Mutating a minibinder against an Aha1 domain-containing protein from Hydrogenophaga

Target sequence: MTTNNPYGERVSNDTVRIERQLPGTLQDIWAWITENDKREQWMARGTLEQRVGGQVRLEFRHKELTYADDPAPPKYADMAESAQLQGVVTACEPPRLLAHTWGGQGEVRYELSESHGGVRLVITHQRLAGMEDMLSVSAGWHAHLDLLVTRVKGEVRPRYWEHHTRLEAEYARRLAG

Starting binder: DEEEKEEEFKRELRFVFFYYQEGKKKGNFKYFFKAFFQLYKQFKDSKKLLILIIFFFFFLLFQ

The predicted pose of the binder on its target:
């Protein structure tokens, strides 16, 4: 039984989980996560080697994901210019499972399954350092995933920073409880 | 600012072209037309960029 809840949920003290329903095949959505030319359109560009022990070197350029007149708020101004992620692939079972480390201690898993003529994508991001990180990561994944959905469907993309700002306020309420 | 608008146009144009190529492979141009229409709506008030959009559209149709 799959819910239509677009919001991430805290599933433990250090873990958030968020999911989306997407059109297409498992291989289609796998490519959106793993291939640089597709991944850069909703998340980050760079290297993601598809094997356990493989290198992950990604660069987020949020200005390239949104509209020219949608600036980052001051809190995120430096990150919006460029932010980097280095990590190591910890699981890779195409086209269904990818996991890699995230920064120093975090880990993210991407799980794909067939669902009602399309694909269910579940992202689980664990070993977050505290509530501030959980808030930021939850709003970040939510905003990036909404962009992914629009890119997969060829639809109007959201204004990333405007959307992220509203989501951060919403997640502050949701995660406090 | 104007330079940022032009770079944004180029990035979105590459995205429109991506869905044109997917449409040729899969025999379904639904997402190409959605992407192209959004590009047109976004830049229709710029005469320079509107001319480029129209010219690019004709180029895609005749390849």
């Amino acid at each position: 039984m799959t819910t239509n809840n677009p919001y991430g949920e805290r599933v433990s003290n250090d873990t958030v989980r968020i999911e989306r329903q997407l059109p297409g095949t498992l291989q289609d959505i796998w490519a959106w996560i793993t291939e640089n030319d597709k991944r850069e359109q909703w998340m980050a560009r760079g290297t993601l080697e598809q094997r356990v022990g493989g290198q992950v070197r990604l660069e987020f350029r949020h200005k390239e994901l949104t509209y020219a007149d949608d600036p980052a708020p001051p809190k995120y101004a430096d990150m919006a210019e460029s932010a980097q992620l280095q990590g190591v692939v910890t699981a890779c079972e195409p086209p269904r499972l990818l996991a890699h480390t995230w920064g120093g201690q975090g880990e993210v898993r991407y799980e794909l399954s067939e669902s009602h003529g399309g694909v269910r994508l579940v992202i689980t991001h664990q070993r977050l350092a505290g509530m501030e990180d959980m808030l930021s990561v939850s709003a970040g994944w939510h905003a990036h995933l909404d962009l992914l959905v629009t890119r997969v469907k060829g639809e109007v993309r959201p204004r990333y920073w405007e959307h992220h700002t509203r989501l951060e306020a919403e997640y502050a309420r949701r995660l406090a409880g | 600012d104007e330079e940022e608008k032009e770079e944004e146009f180029k990035r979105e144009l590459r995205f429109v072209f991506f869905y044109y190529q997917e449409g040729k492979k899969k025999g379904n141009f639904k997402y190409f037309f959605k992407a192209f229409f959004q590009l047109y709506k976004q830049f229709k008030d710029s005469k320079k960029l509107l001319i480029l959009i129209i010219f690019f559209f004709f180029f895609l149709l005749f390849q």

All structures and binding outcomes here came from computational prediction, not from measurement.

1. The first mutant changed binder phenylalanine 18 to methionine, in the first helix. Against the target, this form was predicted to perform better than the starting design, and it became the incumbent. The starting binder could not be placed on the target with any certainty, whereas the mutant settled with Met18 against the target's Trp32 and Lys38. A flexible, unbranched side chain may fit between an indole and a lysine stem more easily than a rigid ring does.

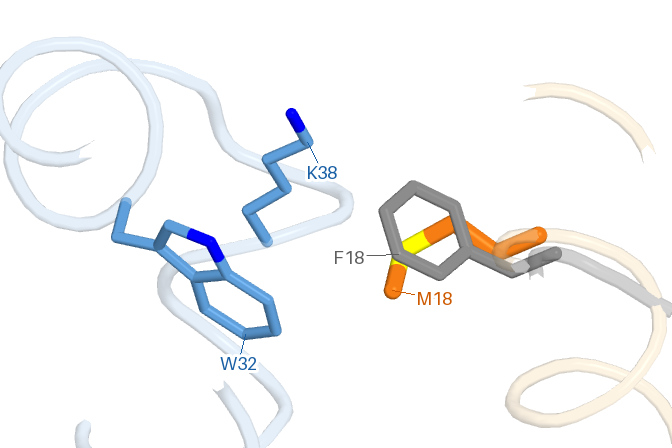
Phenylalanine 18 to methionine beside target Trp32 and Lys38, with the old side chain in gray, the new one in orange and target residues in blue. Here and below, any dashes link polar atoms that lie close in one sampled model; only those that persist from model to model count as bonds in the text.

2. Next came lysine 26 to aspartate, further along the same helix. Benchmarked against the incumbent, this mutant ranked lower for predicted binding and was dropped. Lys26 had formed a salt bridge with the target's Asp28, while Asp26 found no lasting partner. Reversing the charge probably both removed an attraction and brought like charges near each other.

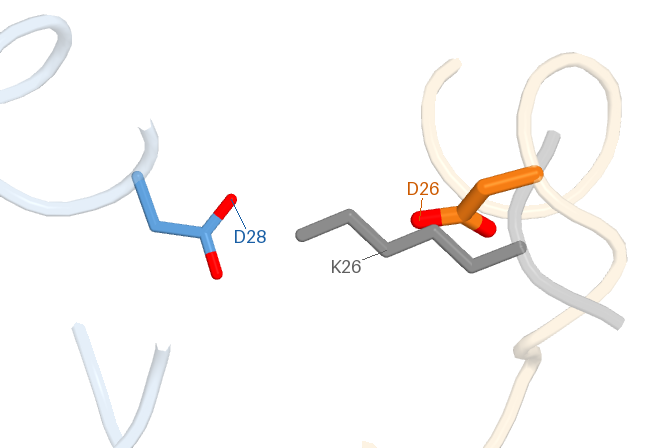
Lysine 26 to aspartate, shown with target Asp28.

3. When arginine 11 to lysine was modeled, also in the first helix, the complex was severely destabilized, so arginine stayed. Arg11 had rested against the target's Glu64, and with lysine the binder no longer had a reliable placement. Both residues are positive, so charge alone was evidently not enough. Arginine's longer reach and flat guanidinium group may be what this surface needs.

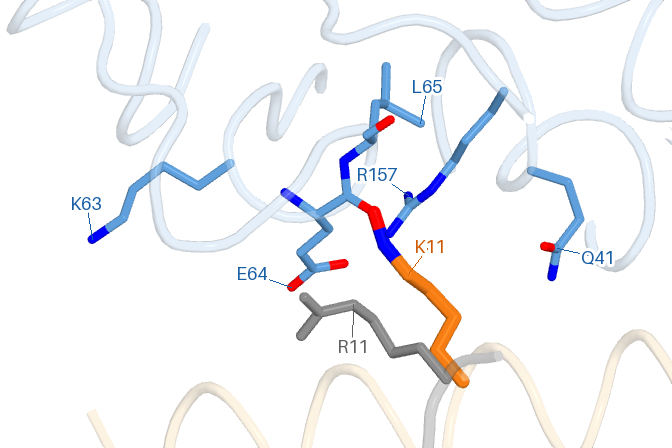
Arginine 11 to lysine, with target Gln41, Lys63, Glu64, Leu65 and Arg157.

4. Carrying glutamate 8 to glutamine, the binder was predicted to bind worse than the incumbent, and the mutation was discarded. From the first helix, Glu8 had packed against the target's Tyr67, hydrogen-bonded to the Ala68 backbone and paired with Arg157. Gln8 kept the Tyr67 contact and bonded to the Thr66 backbone instead, but a neutral amide cannot make the salt bridge. That loss seems to have outweighed a new contact between binder Lys34 and target Gly154.

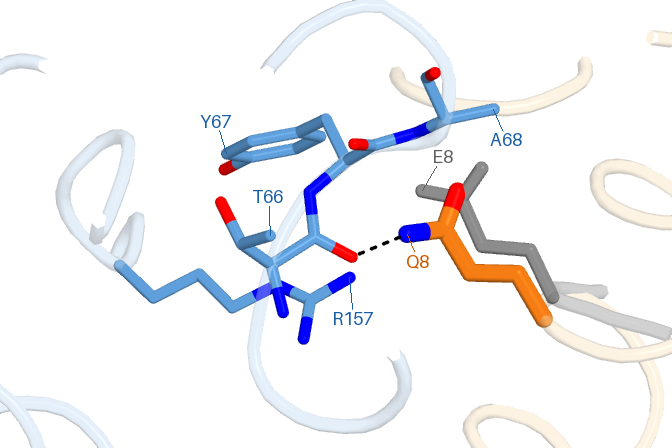
Glutamate 8 to glutamine, with target Thr66, Tyr67, Ala68 and Arg157.

5. Glutamine 38 to asparagine, in the binder's second helix, was a predicted gain for binding, and this mutant took over as the incumbent. Gln38 had only leaned on the target's Val156. Asn38 did so too, and added a hydrogen bond to the backbone of Gly154 in the same loop. Losing a methylene apparently put the amide at a better distance, while leaving less flexibility to give up on binding.

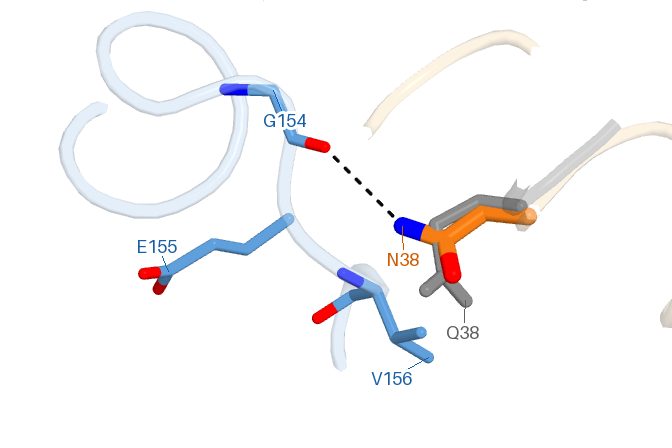
Glutamine 38 to asparagine, next to target Gly154, Glu155 and Val156.

6. This mutant changed glutamate 8 to alanine. It was predicted to perform worse against the target than the incumbent and was set aside. Ala8 held none of glutamate's contacts with target Tyr67, Ala68 and Arg157, and binder Glu12 also stopped packing against Arg157. Glutamine and alanine differ greatly in size but both lack the negative charge, which suggests that the carboxylate matters here.

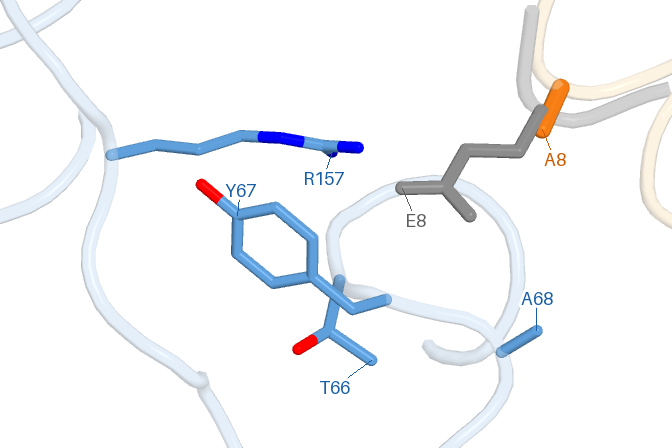
Glutamate 8 to alanine, with target Thr66, Tyr67, Ala68 and Arg157.

7. Two mutations came together: glutamate 12 to arginine in the first helix, and alanine 35 to leucine in the second. The double mutant ranked far below the incumbent for predicted binding, and neither was kept. Glu12 had made salt bridges with the target's Arg151 and Arg157, and Ala35 had just grazed Gly154. Afterwards the model found no convincing arrangement for the complex. An arginine facing other arginines could be repelled, and leucine could crowd the loop, but the two effects cannot be separated.

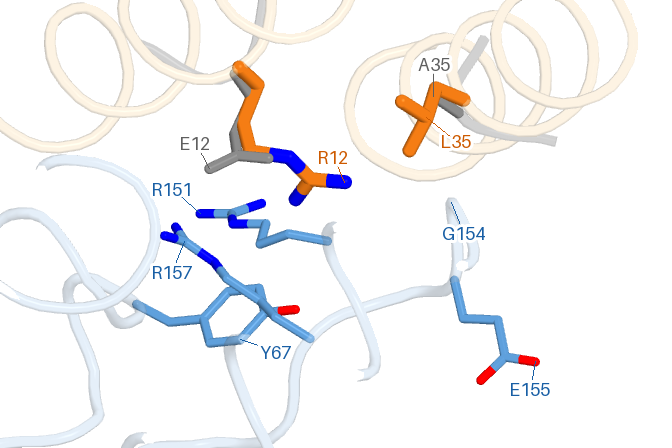
Glutamate 12 to arginine and alanine 35 to leucine, with target Tyr67, Arg151, Gly154, Glu155 and Arg157.

8. When glutamine 63 to asparagine was modeled, the complex was essentially unaffected, and the incumbent stood. This residue ends the binder chain, outside the helices, and neither amide held a contact with the target. The same shortening that helped at position 38 presumably had nothing to act on here.

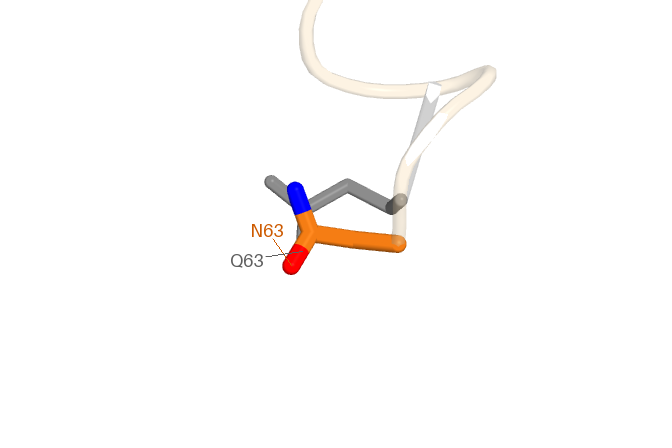
Glutamine 63 to asparagine, with no target residue near enough to draw.

9. With glycine 23 to alanine in its first helix, the binder was expected to bind much like the incumbent, so glycine remained. Neither residue engaged the target consistently. Alanine generally suits a helix better than glycine, but no benefit showed. Binder Lys34 lost its hydrogen bond to the target's Lys153 backbone, with no clear net cost.

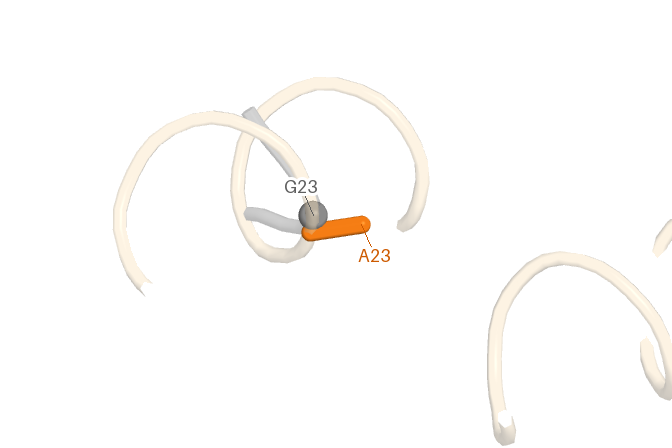
Glycine 23 to alanine, with no target residue within drawing range.

10. Glutamate 22 to asparagine, in the first helix, was paired with tyrosine 31 to phenylalanine, in the second. Together they were a predicted loss for binding and were not carried forward. Glu22's salt bridge to the target's Lys38 dwindled to a glancing contact from Asn22, while Phe31 lay against target Lys153 as tyrosine had. Elsewhere, binder Tyr19 gained a hydrogen bond to the target's Gly154 backbone, and binder Lys34 lost its bond to the Lys153 backbone. The missing charge, the missing hydroxyl or both could have been responsible.

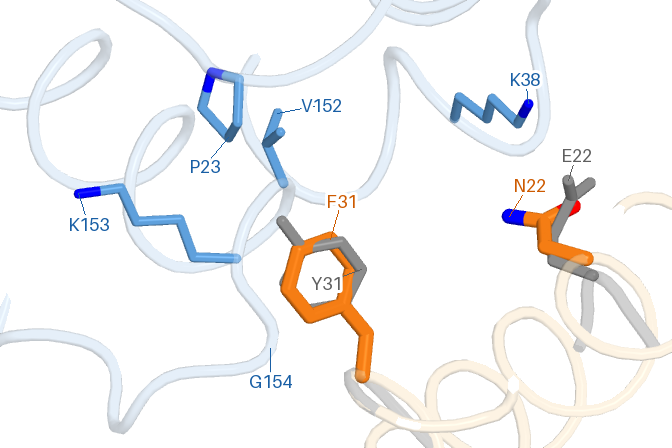
Tyrosine 31 to phenylalanine and glutamate 22 to asparagine, with target Pro23, Lys38, Val152, Lys153 and Gly154.

11. The next mutant combined tyrosine 19 to lysine, in the first helix, with lysine 34 to arginine, in the second. It was predicted to perform far better against the target than the incumbent, and replaced it. Lys19 kept tyrosine's hydrogen bonds to the backbone of target Arg151 and Val152, though not its packing on Gly154. These residues lie at the end of a target helix, where exposed carbonyls tend to welcome a positive charge. Arg34 kept lysine's bond to the Lys153 backbone and its salt bridge with Glu155, and additionally lay against Gly154 and Glu155. Binder Tyr31 also reached target Pro23, while binder Glu22 lost its salt bridge to target Lys38. The pair may have gripped the helix end and following loop more snugly, but neither mutation can take the credit alone.

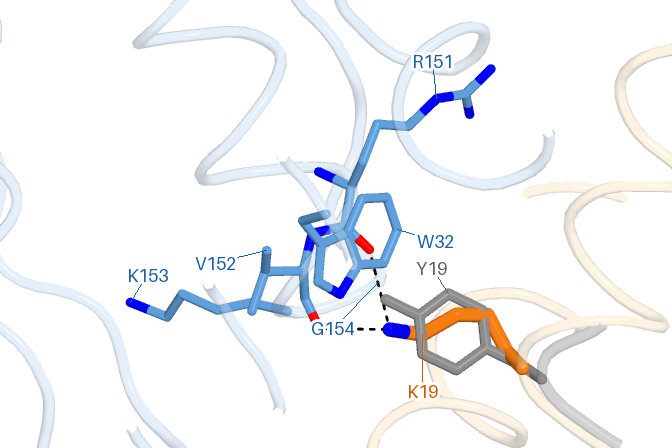
Tyrosine 19 to lysine, with target Trp32, Arg151, Val152, Lys153 and Gly154.

12. Benchmarked against the new incumbent, tyrosine 31 to asparagine ranked about equally for predicted binding and was not adopted. Tyr31 had packed against the target's Pro23 and Lys153. Asn31 gave up Pro23, stayed on Lys153 and hydrogen-bonded to the Val152 backbone, while binder Arg34 lost its salt bridge with Glu155. The new bond may have roughly offset those losses.

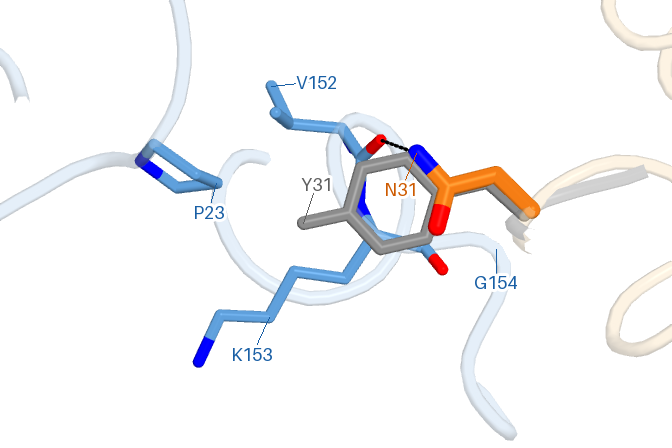
Tyrosine 31 to asparagine, with target Pro23, Val152, Lys153 and Gly154.

13. When tyrosine 31 to histidine was modeled, the complex was about as stable as before, and tyrosine was retained. Like asparagine, His31 kept the target's Lys153 and traded Pro23 for a hydrogen bond to the Val152 backbone. This position appeared to accept either a large ring that packs or a smaller polar group that bonds.

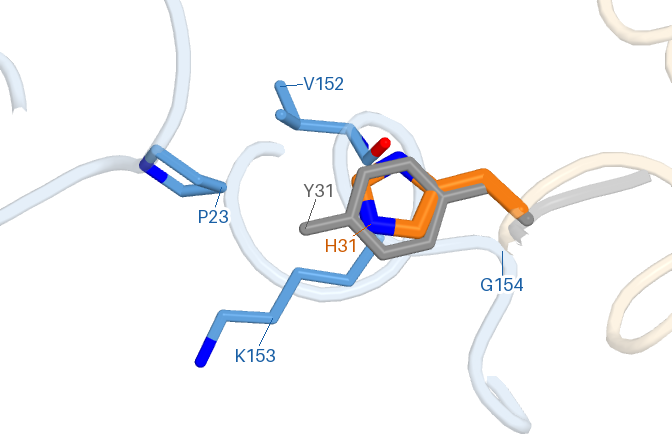
Tyrosine 31 to histidine, with target Pro23, Val152, Lys153 and Gly154.

14. Carrying methionine 18 to phenylalanine, a return to the starting residue, the binder was predicted to bind worse than the incumbent, so methionine stayed. By now Met18 sat against the target's Trp32 and Gln41, whereas Phe18 touched Trp32 and Lys38. Methionine had itself been favored while touching Trp32 and Lys38 in the first mutant, so the change of partner does not explain the result. Its preference in both backgrounds more likely reflects an adaptable shape.

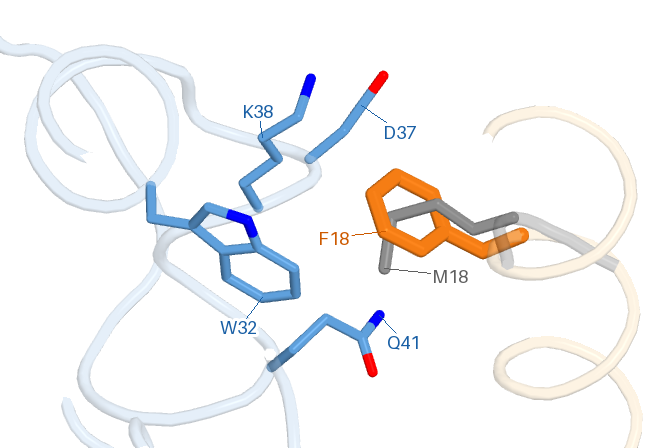
Methionine 18 to phenylalanine, with target Trp32, Asp37, Lys38 and Gln41.

15. Glutamate 4 to aspartate, near the start of the first helix, was computed to be roughly neutral for binding and left the incumbent in place. Both side chains only brushed the target's Ala68. With the charge preserved and so little contact at stake, length probably mattered little.

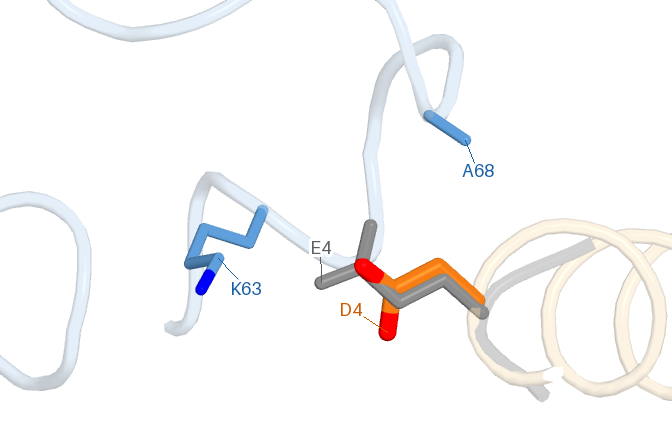
Glutamate 4 to aspartate, with target Lys63 and Ala68.

16. This mutant changed lysine 19 to arginine. It was predicted to perform worse against the target than the incumbent, and lysine was kept. Arg19 still hydrogen-bonded to the backbone of target Arg151 and Val152, but contacts shifted elsewhere. Binder Glu12 stopped packing on Arg157, Tyr31 left Pro23, and Ala35 lost a backbone-to-backbone hydrogen bond with Gly154. Binder Glu22 regained its salt bridge with target Lys38, which did not compensate. The bulkier head group may have nudged the binder out of its close fit.

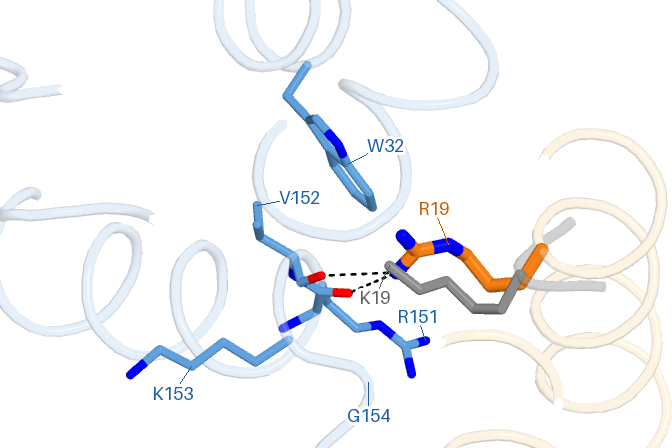
Lysine 19 to arginine, with target Trp32, Arg151, Val152, Lys153 and Gly154.

The best design overall was mutant 11, which carried phenylalanine 18 to methionine, tyrosine 19 to lysine, lysine 34 to arginine and glutamine 38 to asparagine. It was predicted to bind far better than the starting design, with a confidently modeled interface.

Final binder: DEEEKEEEFKRELRFVFMKYQEGKKKGNFKYFFRAFFNLYKQFKDSKKLLILIIFFFFFLLFQ

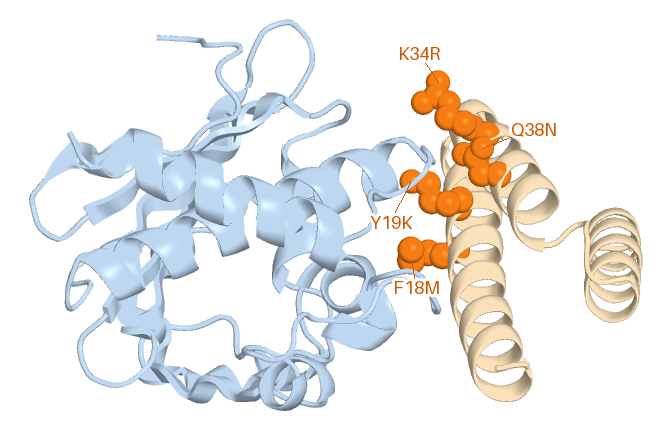
The whole final complex, with the target in pale blue, the binder in pale orange and the side chains that differ from the start as orange spheres.

So what does this target want? On the binder's first helix, the predictions favored acidic Glu8 and Glu12 facing the target's Arg157 and Arg151, although Glu12 was never changed alone. They also favored Arg11 against target Glu64, a flexible hydrophobic Met18 against Trp32, and a positive Lys26 opposite Asp28. Binder Phe15 packed on target Gln41 and Arg151, and binder Gln42 on Tyr67, but neither was varied.

The target's backbone from Arg151 to Gly154 was the other main foothold. There the models favored a compact positive Lys19, introduced together with Arg34, and the short amide of Asn38, with little Ala35 sitting close enough for a backbone bond. Binder position 31 accepted tyrosine, asparagine or histidine, and the small changes at 4, 23 and 63 made little difference.

The predictions argued against neutralizing position 8, reversing the charge at 26, placing phenylalanine at 18, and combining arginine at 12 with leucine at 35 or asparagine at 22 with phenylalanine at 31. They also warned against treating lysine and arginine as interchangeable: position 11 preferred arginine, while position 19 preferred lysine.